Substitutions in a nanobody designed against an anti-anti-sigma factor

The target was an anti-anti-sigma factor from Allokutzneria albata.

Target sequence: MIRLPLSGVLNMASAPEVLRRVHRAVASAPRGTCVVLDLDDVVLLAAAGLTTLVAARQFGRAVGVPVRFVCTQPRLVKLIRQCGLEDELPVHHDAPTAVRGLPPAPRSPQ

Starting nanobody, numbered sequentially rather than by an antibody scheme: EVQLVESGGGQVETGGSLRLSCQASGSLSGINLLAWFRQRPGKEREFVATIFQIGNLTTYGSSVKGRFTISRDNAKSTVYLQMNSLKPEDTAVYYCYAATTGSESWGQGTQVTVSS

Predicted complex (target, then binder):
Amino acid sequence: MIRLPLSGVLNMASAPEVLRRVHRAVASAPRGTCVVLDLDDVVLLAAAGLTTLVAARQFGRAVGVPVRFVCTQPRLVKLIRQCGLEDELPVHHDAPTAVRGLPPAPRSPQ
Amino acid sequence: EVQLVESGGGQVETGGSLRLSCQASGSLSGINLLAWFRQRPGKEREFVATIFQIGNLTTYGSSVKGRFTISRDNAKSTVYLQMNSLKPEDTAVYYCYAATTGSESWGQGTQVTVSS
């Protein structure tokens, strides 16, 4: 797998660089490799950030390189659910689970 | 679901140009990304060009960068692929792709043939 750690604020201003990083990783990925976006250092996920993650996953799917997400932050997991994006942004507890594509783990108590 | 119809394919000599068009069945404003893919004879489908709605970011496959340009015309609900300096290796079926939140659409494809 190719792991891309994201950090800070995901919004309209940061979206192009995130998409460039995803494009580069997907384009260079060996066959049978997935790209995992790690959200654990993300401080703020704005509406444009959510759309960016959806677009990144859709791009990977179209190329044939799965794009998966890791996040243990209950606040961000809850935000994704409240926005109705659970099916578009399946978030996994850890990288091994994300790579296997298992259903997202139950929300961890924190 | 967005329906996509490609046009503009055909036969052209090496060094020539073609412009592909892809007409969408609805407004482009709800589409997260628009892209062109191609399938060369005996090869897997490969990425050619993408335009992301956010930031109007365009990205290109390494084999076409500098020769091909993706663009869109929102008033006509159309995405274009301008292909310049064509090579025999560009011979392929070209597919339009559109993704909205919750759905993805592929066109039927248009044949491009570049002769020596």

All structures and outcomes were computed, not measured, with each effect judged by comparing modelled interfaces.

The first candidate combined I54Y in CDR2 with Y97A in CDR3 and was predicted to bind much more weakly than its parent, the starting design. I54 had packed against target A15, A48, T51 and T52, while Y97 had rested on target A62 and hydrogen-bonded to the Q58 backbone. No reliable pose emerged, so crowding at 54 and lost contact at 97 were only possible explanations.

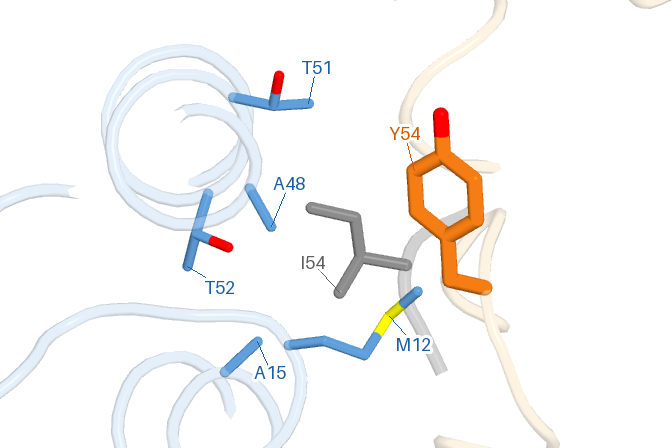
I54Y beside target M12, A15, A48, T51 and T52, with the old side chain gray, the new one orange and target residues blue. Dashes in these pictures mark polar contacts in a single prediction; only those that persist from model to model count as bonds in the text.

With I54F, T101E and G102D, predicted affinity was far lower. The model could not place this binder with confidence. A ring may have been too bulky at 54, and the new CDR3 carboxylates may have been repelled by target E88, which T101 had packed against and G102 had grazed.

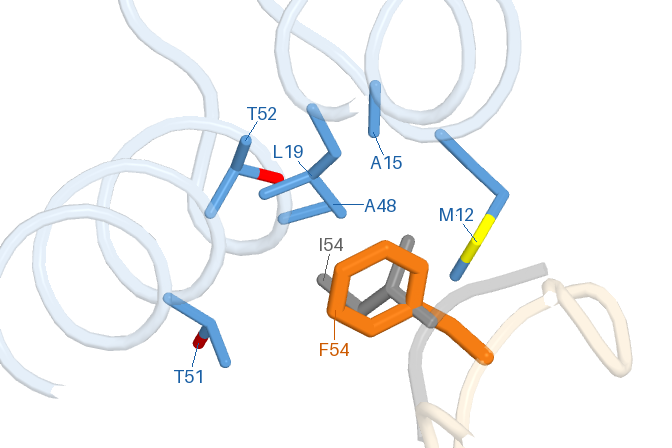
I54F laid onto the parent's pose, near target A15, A48, T51 and T52.

The combination of F52W, L57Y and E104D was predicted to be very harmful. In CDR2, W52 kept phenylalanine's contacts with target L19, A55 and F59, but Y57 retained only P16 from leucine's P16, L19 and R20. The shorter D104 in CDR3 lost the salt bridge to target R61. Binder S103 gained a backbone hydrogen bond to Q58, while L33 left A55, suggesting that the larger rings disturbed the fit.

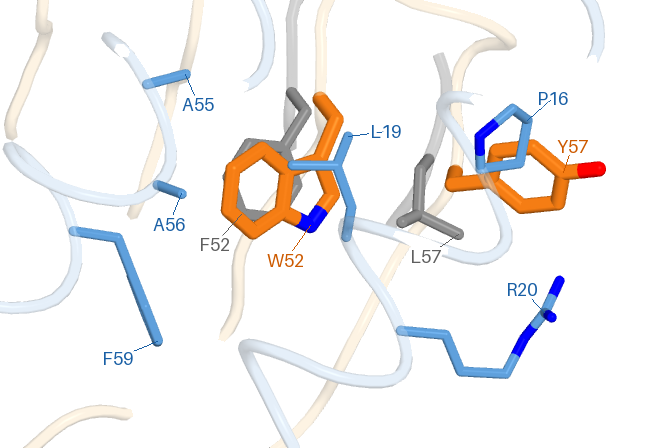
F52W and L57Y with target P16, L19, R20, A55 and F59.

N32D, F52M and Y97F together had a strongly negative predicted effect. N32 in CDR1 had hydrogen-bonded to target Q58. The substitutions charged that position, removed the ring at 52 and deleted the hydroxyl at 97, but no dependable pose was available to separate their effects.

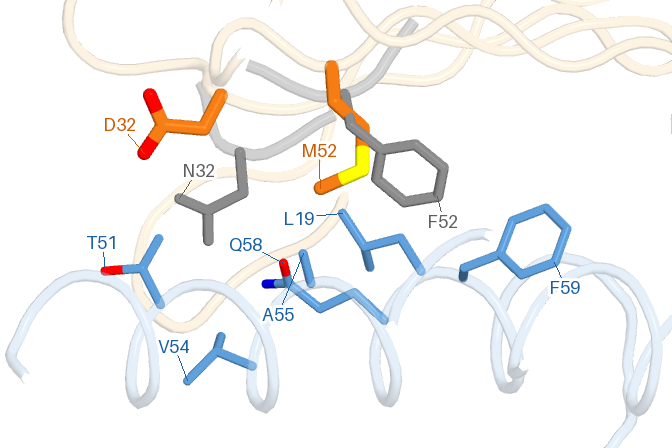
F52M and N32D laid onto the parent's pose, near target L19, A55, Q58 and F59.

The candidate carrying L33F and L57V was expected to be a stronger binder. In CDR1, F33 met the same target residues as leucine had, A55, Q58 and F59, and V57 likewise kept P16, L19 and R20. The ring may have covered its helical patch more fully, although the contact partners revealed no difference. This candidate became the parent.

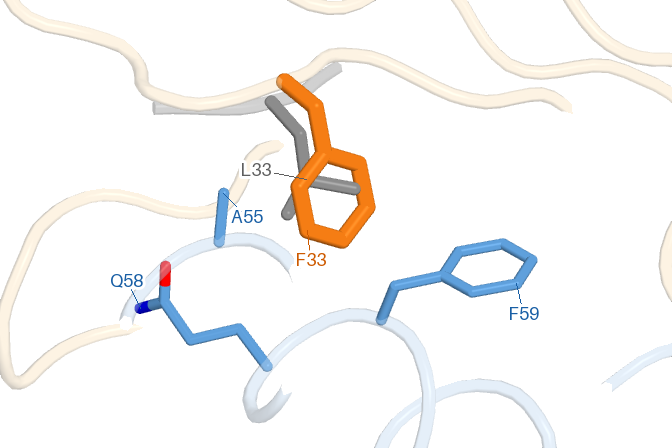
L33F against target A55, Q58 and F59.

Predicted affinity fell sharply with F52E and T100S. The binder adopted a different pose, in which E52 formed a salt bridge with target R24 instead of packing on L19, A55 and F59. Position 100 in CDR3 lost its backbone hydrogen bond to target Q58 and only brushed L19. A carboxylate was probably ill suited to the hydrophobic patch that F52 had covered.

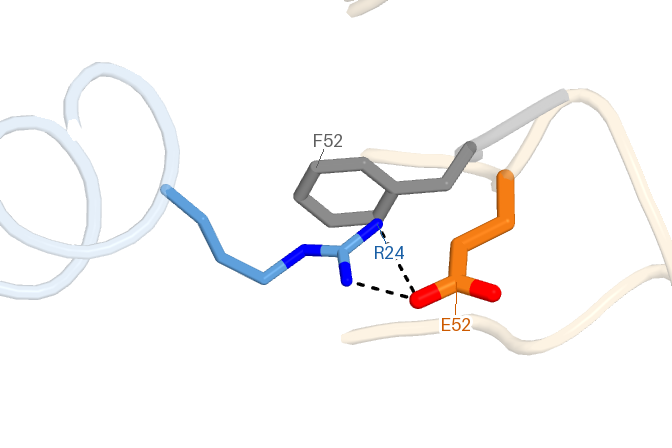
F52E and target R24, with the parent laid onto the new pose.

I54V with Y97H was also predicted to be very harmful. The pose shifted, V54 touched target A15 in place of isoleucine's A48, T51 and T52, and H97 hardly reached target A62. Both smaller side chains may have been too short to maintain the original packing.

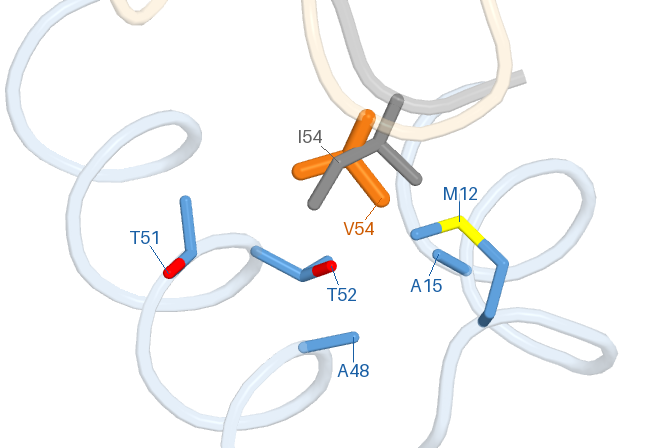
I54V among target M12, A15, A48, T51 and T52.

G30S and T100K had a positive predicted effect. Position 30 in CDR1 made no consistent target contact before or after, and K100 preserved the backbone hydrogen bond to target Q58. Neighboring T101 gained packing against target V54, so a subtle adjustment of CDR3 may have contributed. Both substitutions were carried into the new parent.

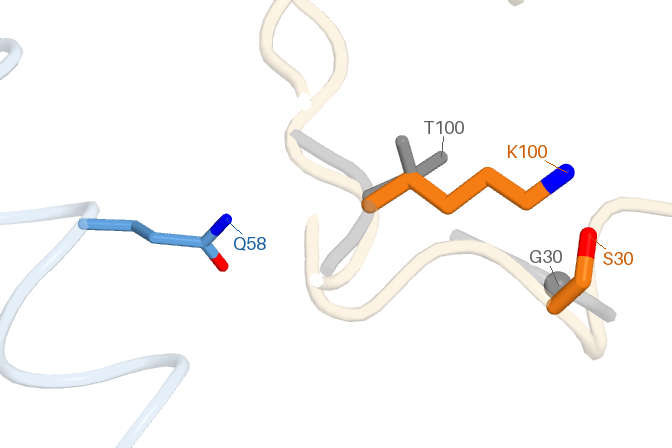
T100K and G30S, shown with target Q58.

A much weaker binder was expected from F52Y with Y97I. Y52 kept target L19 and A55 but lost F59, I97 made little contact with target A62, and binder F33 lost A55. The added hydroxyl may have fitted poorly in a nonpolar site, while isoleucine apparently lacked tyrosine's reach.

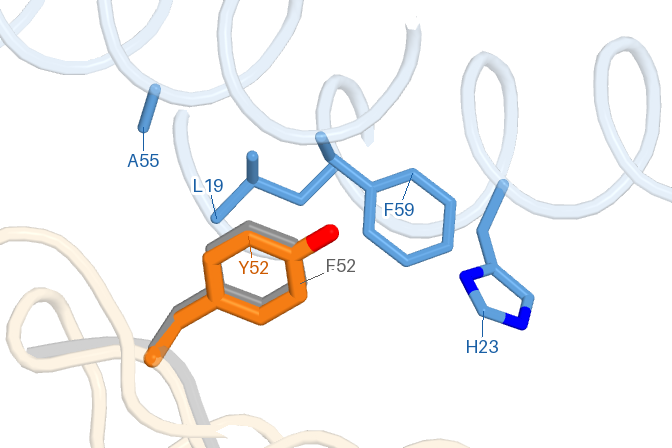
F52Y beside target L19, H23, A55 and F59.

For N32M, F52W and G102N, predicted affinity was lower. M32 packed on target V54, A55 and Q58 but gave up asparagine's hydrogen bond to Q58. W52 kept the same partners as F52, and N102 only grazed target E88. Binder E44 gained a salt bridge to target R31, but binder T50, I54 and V57 lost target F59, A48 and L19, respectively. Tryptophan may have displaced its neighbors.

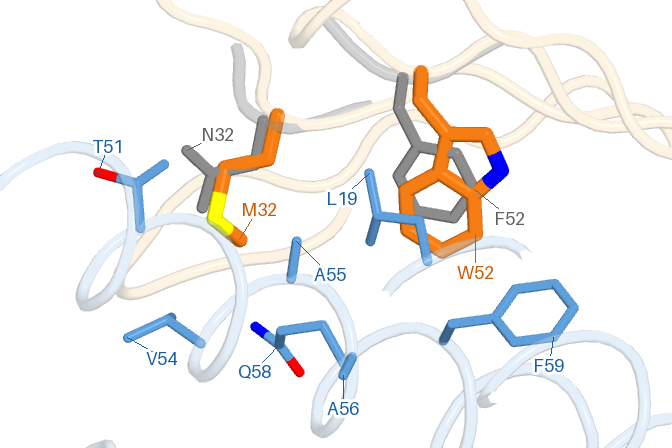
N32M and F52W with target L19, V54, A55, Q58 and F59.

The pairing of N32S and G102N was predicted to be very harmful. S32 lost the hydrogen bond to target Q58 and most of the contact with A55, plausibly because serine was too short. N102 packed on target E88, but adjacent T101 lost its contact with target V54.

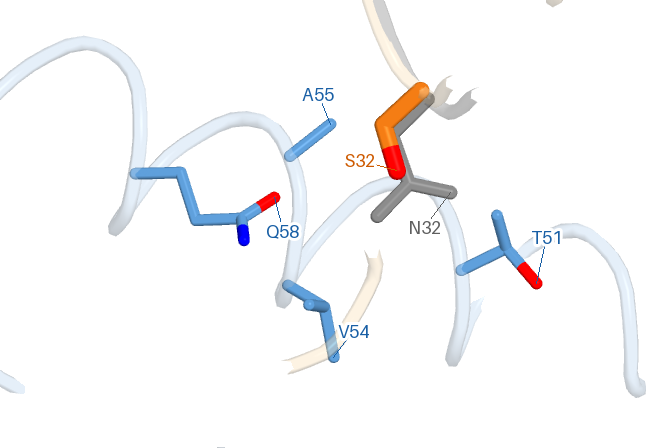
N32S near target T51, V54, A55 and Q58.

N32F with Y97I gave far lower predicted affinity. The modelled pose was too uncertain to interpret. Phenylalanine could not have supplied the side-chain hydrogen bond to target Q58, and isoleucine again replaced the ring that had rested on target A62.

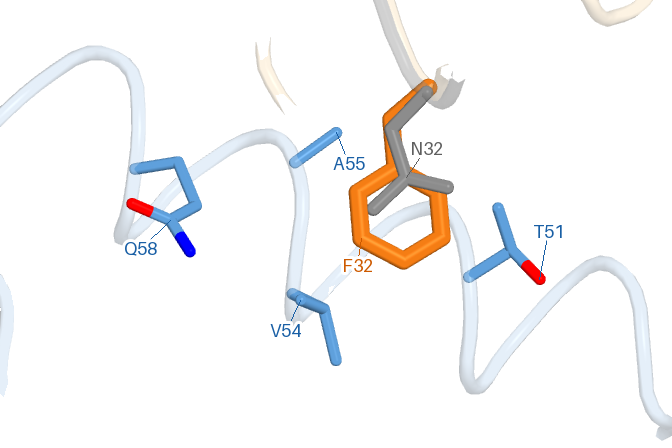
N32F near target T51, V54, A55 and Q58.

The predicted effect of N32G, G55N and Y97L was strongly negative. Glycine removed the amide that bonded to target Q58, leucine replaced the ring at 97, and asparagine added bulk where G55 in CDR2 had skimmed target P16. Without a trustworthy pose, the cause remained unresolved.

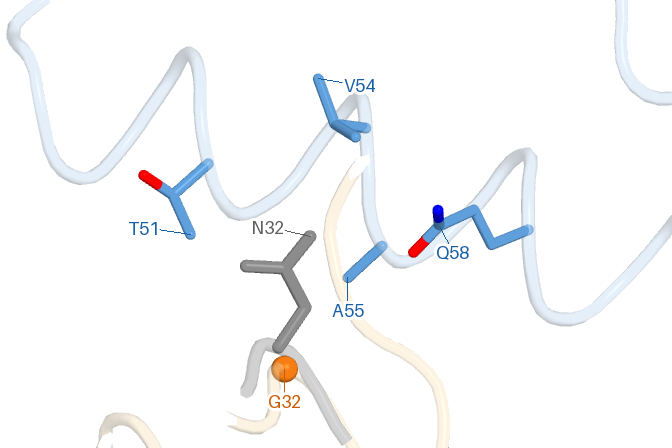
N32G near target T51, V54, A55 and Q58.

I31L, L34V and E104D together were predicted to be helpful. Neither CDR1 position made lasting target contact, and D104 lost glutamate's hydrogen bond to target Q58 and salt bridge to R61. In the framework, E44 gained a salt bridge to target R31, while binder T50 lost target F59. These contacts did not clearly explain the gain, though they suggested that the R61 salt bridge was dispensable. This candidate became the parent.

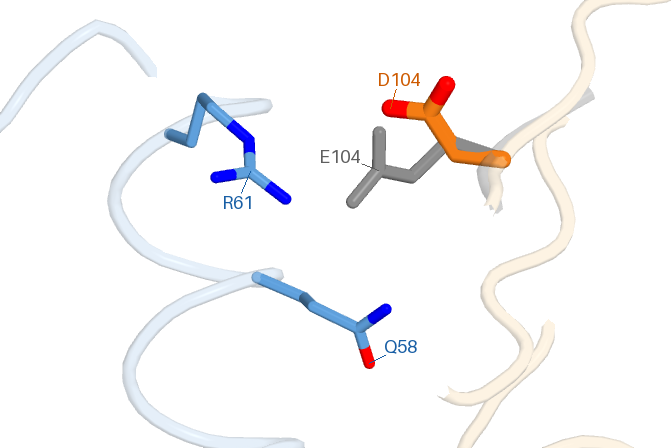
E104D with target Q58 and R61.

The reversions F33L and K100T were expected to give a weaker binder. L33 still packed on target A55, Q58 and F59, T100 kept the backbone hydrogen bond to Q58, and binder T50 regained F59. The contacts did not account for the decline, which implied that F33, K100 or both had been contributing.

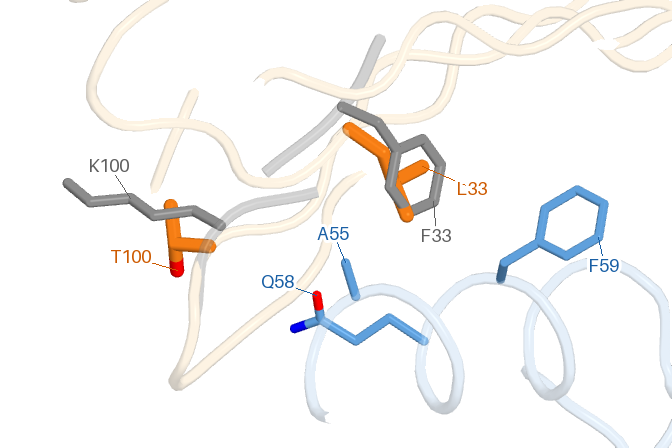
F33L and K100T with target A55, Q58 and F59.

With G55Y, V57F and A99Y, predicted affinity dropped steeply. G55 had lain near target P16, V57 against P16, L19 and R20, and A99 in CDR3 against Q58. No convincing pose was found, perhaps because these sites had too little room for aromatic rings.

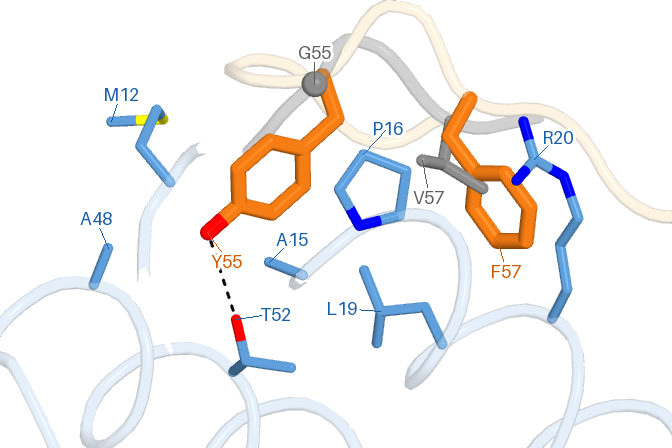
G55Y and V57F near target A15, P16, L19 and R20.

The best design overall carried G30S, I31L, L33F, L34V, L57V, T100K and E104D. It had a confidently modelled interface and was predicted to bind much more strongly than the starting nanobody.

Its sequence was: EVQLVESGGGQVETGGSLRLSCQASGSLSSLNFVAWFRQRPGKEREFVATIFQIGNVTTYGSSVKGRFTISRDNAKSTVYLQMNSLKPEDTAVYYCYAAKTGSDSWGQGTQVTVSS

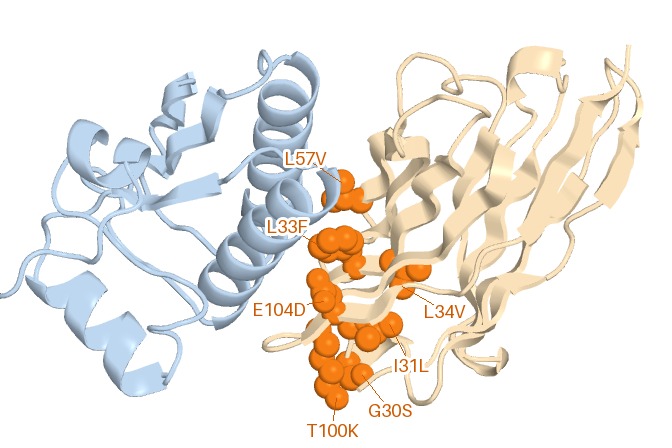
The final complex, with the target pale blue, the binder pale orange and side chains that differ from the start as orange spheres.

The predictions favored aromatic packing on the target's helical face, with binder F33 and F52 on A55 and F59, and Y97 on A62. Framework F37 and F47 extended this coverage to target V63 and H23, and binder T59 hydrogen-bonded to H23. Aliphatic side chains suited the neighboring sites, with binder I54 against target A48 and T51, and V57 against P16, L19 and R20. Target Q58 was the main polar partner, bonding to the N32 amide and the K100 backbone and packing against the small A99. At the margins, binder T101 met target V54 and E88, the G102 backbone bonded to E88, and E44 paired with target R31.

The predictions disfavored candidates that replaced binder N32, F52, I54 or Y97, put aromatic rings at 55, 57 or 99, or placed acidic residues near target E88. Because every candidate combined substitutions, these preferences remained inferences rather than isolated effects.